# Reading a minibinder's interface with shikimate kinase

The starting design is a 64-residue minibinder that rests two helices against its target, shikimate kinase.

Target sequence: MAEGTVHKGLILHKTIVFVGMMGAGKTAVGRTLAAQLGVMFRDSDHEIEEAANMTIAEIFARDGEPFFRRKESQVIERLLEGKPGVLSTGGGAFLSADNRQMISRMGVSVWLDADLDLLWERVRHKDTRPLLRTPDPKGTLRQLYEARVPVYAQADVAVPSAPGLSLDQMAKRVKAALLDNRPDVLEKVE

Starting design: GMTQEEIEARADERVSEEMKKIEDLAIENAGNYPSHEDYLEEASDFIDLHHLFSEQMVKKLEAQ

All structures and outcomes here are a model's predictions, plausible but untested by experiment.

The binder's second helix makes most of the contacts. Its F46 and I47 lie against target F60, while its acidic E37, D45 and D48 pair with target R31, R129 and R148. The first helix reaches target P130 and R133.

Each variant makes swaps in the working design, the best binder so far. Swapped positions always belong to the binder.

## E to L at position 23, L to D at position 25

E23 grazes target A57, and L25 rests on target R133. What happens to binding with these swaps?

Prediction: Binding increases greatly, and this becomes the working design.

L23 settles against target A57 and A61, while D25 forms a salt bridge with target R133. Both plausibly match their surroundings better, nonpolar against nonpolar and acid against base, though their contributions cannot be separated.

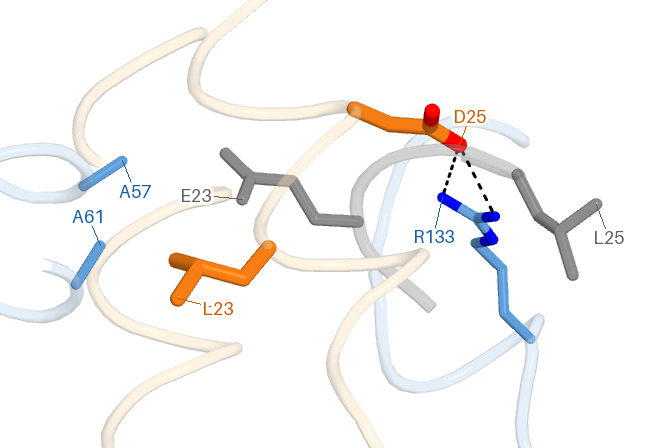
Swaps at 23 and 25 beside target A57, A61 and R133, with old side chains gray, new ones orange and target residues blue. Here and below, any dashes link polar atoms that lie close in one sampled model; the description keeps to bonds found in a majority of the models.

## H to R at position 36, H to N at position 51

H36 hydrogen-bonds to target E49; H51 bonds to target E65 and touches L95. True or false: these swaps boost affinity.

Prediction: False; affinity drops sharply.

R36 lies against target H46, and N51 bonds to target E65 and R148 but leaves L95. Binder D25 and E37 also lose their salt bridges, which may contribute.

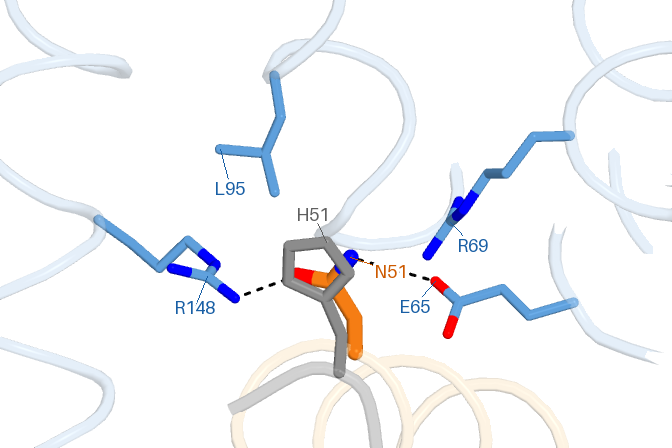
H to N at position 51, with target E65, R69, L95 and R148.

## I to Y at position 22, E to W at position 41, L to E at position 52

I22 touches target P130 and R133, E41 skims target K126 and R129, and L52 meets target Q143 and L144. Do these swaps compromise binding?

Prediction: Yes, severely.

The model cannot place this variant reliably, so no contacts explain the loss.

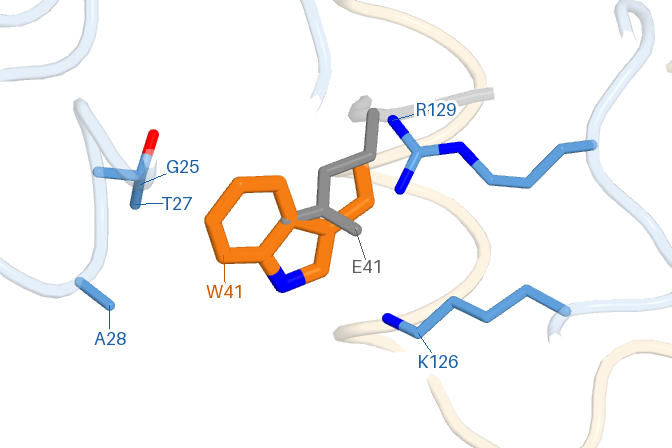
E to W at position 41, overlaid on the working design's pose near target T27, K126 and R129.

## L to Y at position 40, S to R at position 44

L40 rests on target D45 and H46, while S44 brushes target D45, G90 and G91. Is binding impaired by these swaps?

Prediction: Yes, badly impaired.

Y40 adds a hydrogen bond to target E49, and R44 forms salt bridges with target D43 and D45. Fitting larger polar groups here may cost more than their bonds repay.

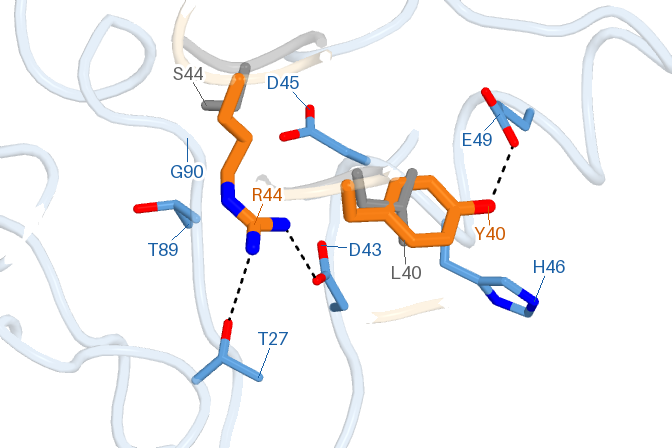
Swaps at 40 and 44, with target D43, D45, H46 and E49.

## E to F at position 37, D to E at position 38

E37 touches target T27 and pairs with R31; D38 only just reaches target K126. Would these swaps be a gain or a loss?

Prediction: A large loss.

No dependable pose emerges. Phenylalanine cannot form a salt bridge, but that explanation remains tentative.

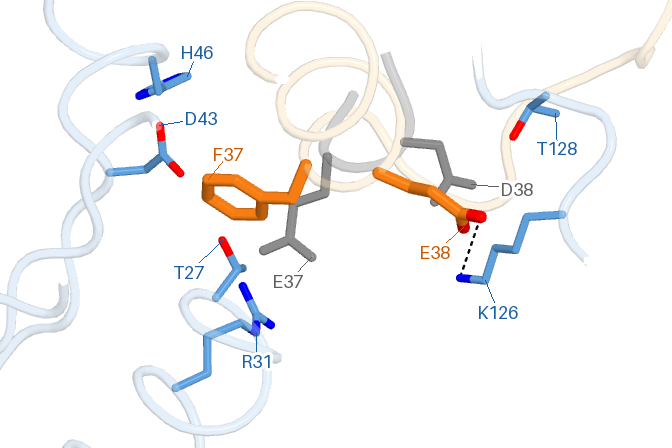
Swaps at 37 and 38, with target T27, R31 and K126.

## D to S at position 25, H to R at position 36

D25 pairs with target R133, and H36 bonds to target E49. What's the likely effect of replacing them?

Prediction: Likely a large loss in binding.

S25 holds target R133 by just a hydrogen bond, while R36 bonds to target H46 and pairs with E49. Both variants carrying R36 also lose the salt bridge at 25, so either change could be responsible.

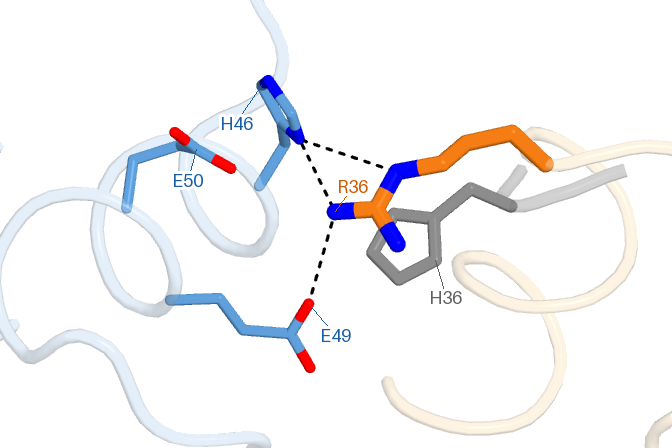
H to R at position 36, with target H46, E49 and E50.

## D to N at position 48, Q to N at position 56

D48 pairs with target R148 and bonds to the backbone of target G92; Q56 bonds to target Q143. If both become asparagine, what happens to binding?

Prediction: Binding decreases steeply.

N48 keeps the backbone bond but loses the salt bridge, and the shorter N56 hardly reaches its partner. Charge and reach may both matter.

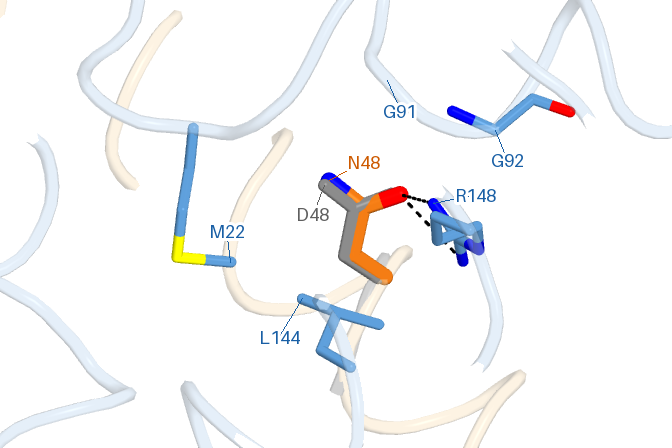
D to N at position 48, with target G91, G92 and R148.

## E to W at position 37, I to W at position 47

E37 pairs with target R31, and I47 nestles against target F60 and F68. True or false: two tryptophans raise affinity.

Prediction: False; affinity falls a long way.

Each touches more target residues, with W47 reaching target G64 and E65. The lost salt bridge at 37 or crowding at 47 probably outweighs the added contact.

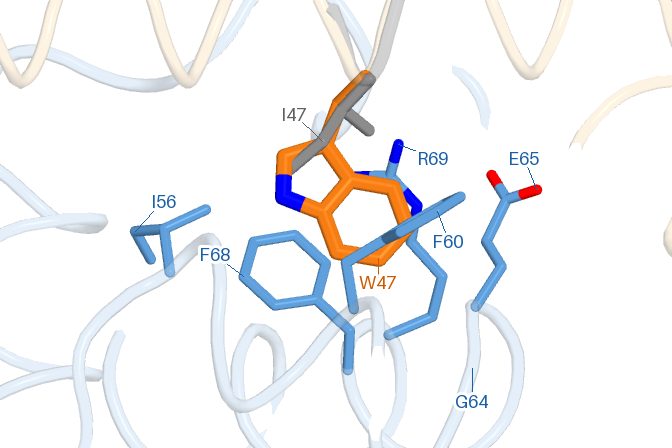
I to W at position 47, with target I56, F60, E65 and F68.

## D to A at position 48, F to L at position 53

D48 engages target G92 and R148, while F53 covers target T134 and T140. Does this pair of swaps compromise binding?

Prediction: Yes, heavily.

A48 makes neither the salt bridge nor the backbone bond, and L53 finds no lasting contact. The smaller side chains seem to give up two anchors.

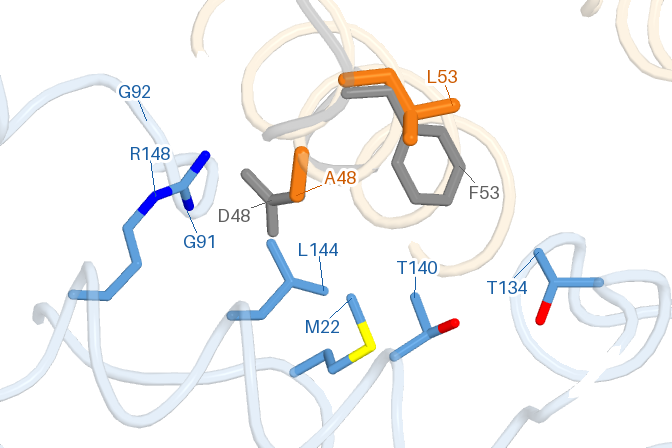
Swaps at 48 and 53, with target G92, T134, T140 and R148.

## R to I at position 14, K to G at position 21, E to D at position 42

R14 has no stable target contact, K21 sits near the like-charged target R133, and E42 touches target T128 and P130. Is binding impaired by these swaps?

Prediction: Not at all; it's enhanced, and all three join the working design.

I14 stays off the target, and G21 removes a likely repulsion. D42 adds a salt bridge to target K126 and a hydrogen bond to T128. Better charge matching may explain the gain.

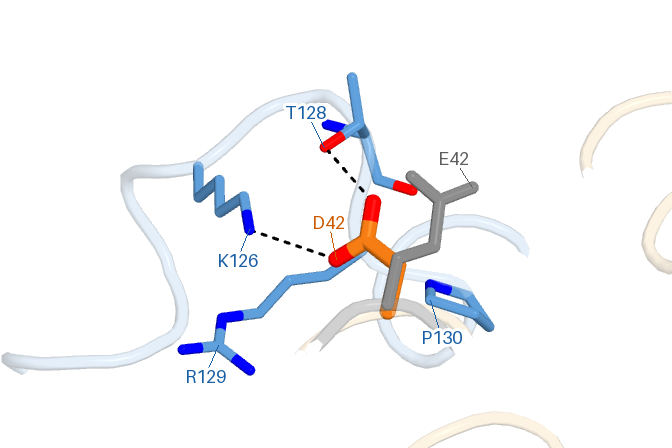
E to D at position 42, with target K126, T128 and P130.

## Y to I at position 39, I to M at position 47, L to Y at position 52

Y39 hydrogen-bonds to target T55 and the A57 backbone. I47 touches target I56, F60 and F68, and L52 meets target Q143 and L144. Are these swaps a gain or a loss?

Prediction: A loss.

M47 and Y52 keep those neighbors and add target R69 and A147 respectively, but I39 loses steady contact. The missing Y39 bonds are a plausible cause.

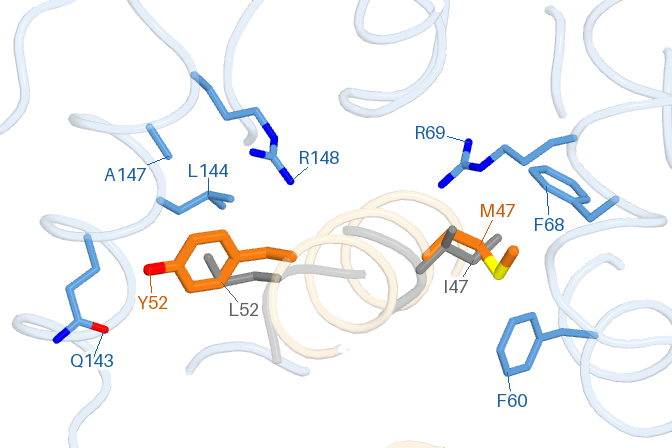
Swaps at 47 and 52, with target F60, F68, L144 and A147.

## I to T at position 22, L to V at position 52

I22 lies on target P130 and R133, and L52 on target Q143 and L144. What's the likely effect of shrinking both?

Prediction: Likely a loss in binding.

T22 keeps both partners, while V52 no longer reaches target Q143. Less nonpolar surface is probably buried.

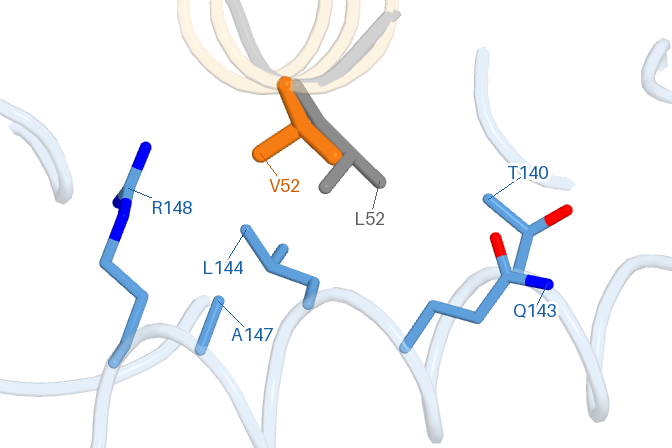
L to V at position 52, with target Q143 and L144.

## D to Y at position 25, E to V at position 41

D25 pairs with target R133, and E41 now pairs with target K126 and R129. What happens to binding when both acids go?

Prediction: Binding decreases.

Y25 leans on target R133, and V41 scarcely meets target R129. Neutral contact apparently cannot replace the salt bridges.

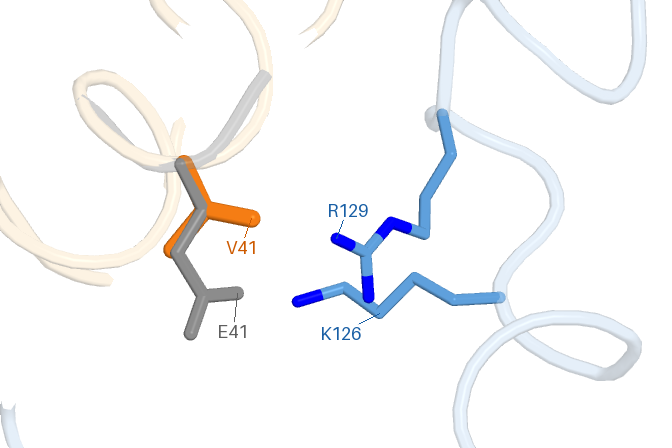
E to V at position 41, with target K126 and R129.

## I to L at position 22, F to N at position 53

I22 contacts target P130 and R133; F53 contacts target T134 and T140. True or false: these swaps strengthen binding.

Prediction: False; binding is much weaker.

L22 lets go of target P130, and N53 has no steady partner. Both replacements of F53 accompany large losses, suggesting its ring matters, though neither is tested alone.

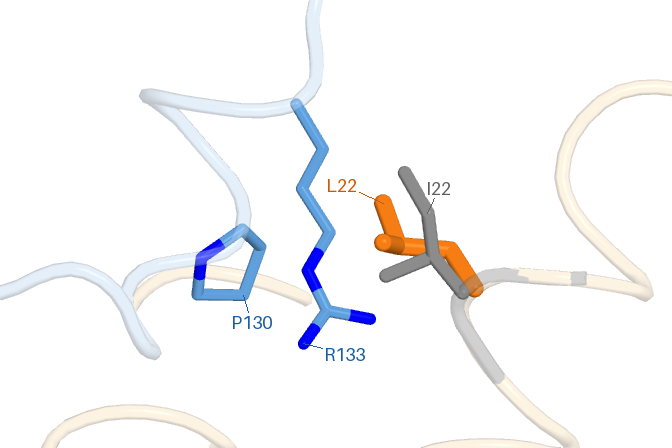
I to L at position 22, with target P130 and R133.

## H to E at position 51, L to F at position 52

H51 bonds to target E65 and touches L95, while L52 rests on target Q143 and L144. Do these swaps compromise binding?

Prediction: No, the variant roughly matches the working design, which stays unchanged.

E51 pairs with target R69 but sits near the like-charged E65. F52 adds target A147, while binder Q56 loses its hydrogen bond. Gains and costs may cancel.

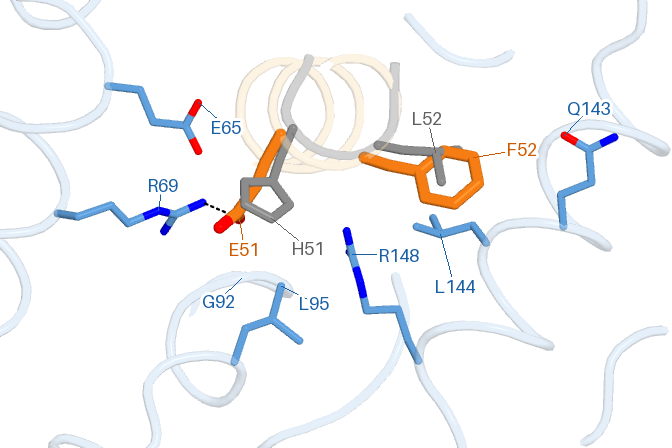
Swaps at 51 and 52, with target E65, R69, Q143 and L144.

## D to N at position 42, L to H at position 52

D42 pairs with target K126 and bonds to T128; L52 touches target Q143 and L144. Is binding impaired by these swaps?

Prediction: Yes, strongly impaired.

N42 gains a bond to the backbone of target R129 but loses the salt bridge. H52 keeps the same neighbors with a more polar side chain. Either change could be costly.

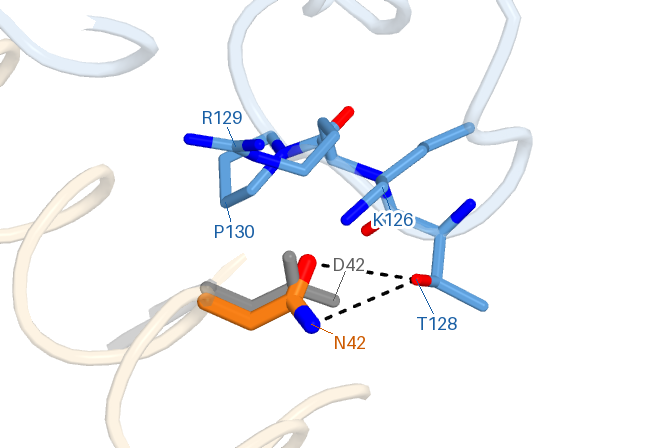
D to N at position 42, with target K126, T128 and R129.

## A to L at position 26, I to M at position 47

A26 grazes target A57, and I47 sits among target I56, F60 and F68. Would these swaps be a gain or a loss?

Prediction: A gain, and both join the working design.

L26 and M47 keep the same partners, while binder D48 settles against target L144 and R148. Flexible methionine may fit better, but the contacts explain little, and M47 also appears in an earlier losing variant.

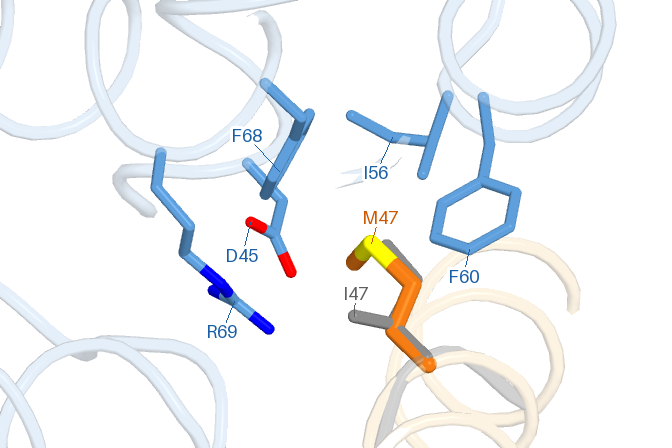
I to M at position 47, with target I56, F60 and F68.

## S to Y at position 44, Q to L at position 56

S44 lightly touches target D45, G90 and G91, and Q56 bonds to target Q143. What's the likely effect of these swaps?

Prediction: Likely a loss in binding.

Y44 bonds to target D43 and presses on target D45 and G90, while leucine cannot keep the hydrogen bond at 56. That missing bond or bulk at 44 may be responsible.

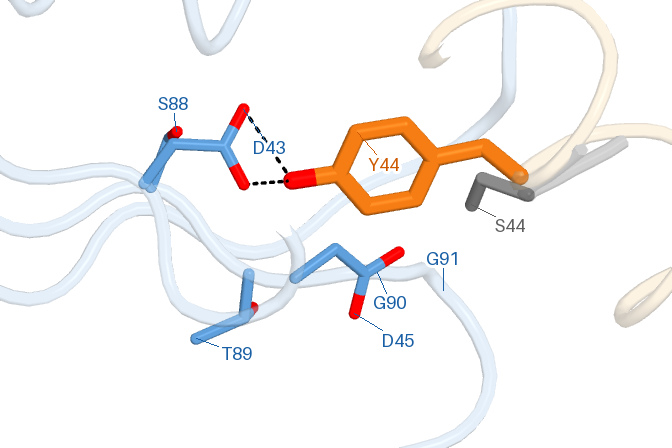
S to Y at position 44, with target D43, D45 and G90.

## What this target wants from a binder

The best design overall carries L23, D25, I14, G21, D42, L26 and M47. It is predicted to bind far better than the start, with a confidently modelled interface.

Final design: GMTQEEIEARADEIVSEEMKGILDDLIENAGNYPSHEDYLEDASDFMDLHHLFSEQMVKKLEAQ

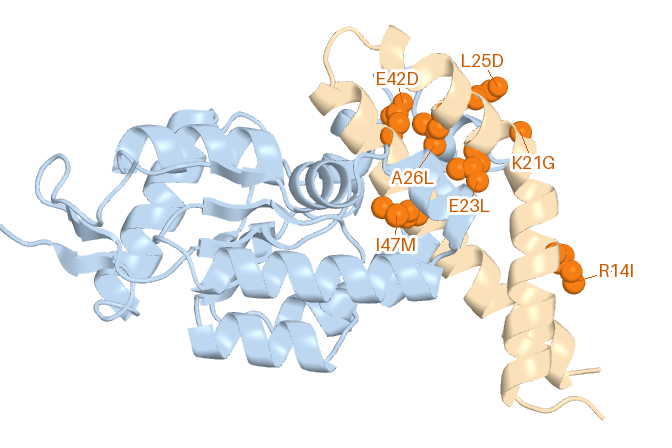
The final complex, with the target pale blue, the binder pale orange and side chains that differ from the start as orange spheres.

The predictions favor acids facing the target's basic residues: binder D25 at R133, E37 at R31, E41 and D42 at K126, D45 at R129, and D48 at R148. They also favor nonpolar contact, with leucine at 23 against target A57 and A61, methionine at 47 against target F60 and F68, isoleucine at 22, leucine or perhaps phenylalanine at 52, and phenylalanine at 53. Binder H36, Y39 and Q56 supply hydrogen bonds.

Variants fare worse in the model when they neutralize interface acids, put bulk at 44, tryptophan at 47 or arginine at 36, or make 52 or 53 smaller or polar. Positive charge near target R133 also looks best avoided. Because the swaps come in groups, each preference for a single position remains an inference.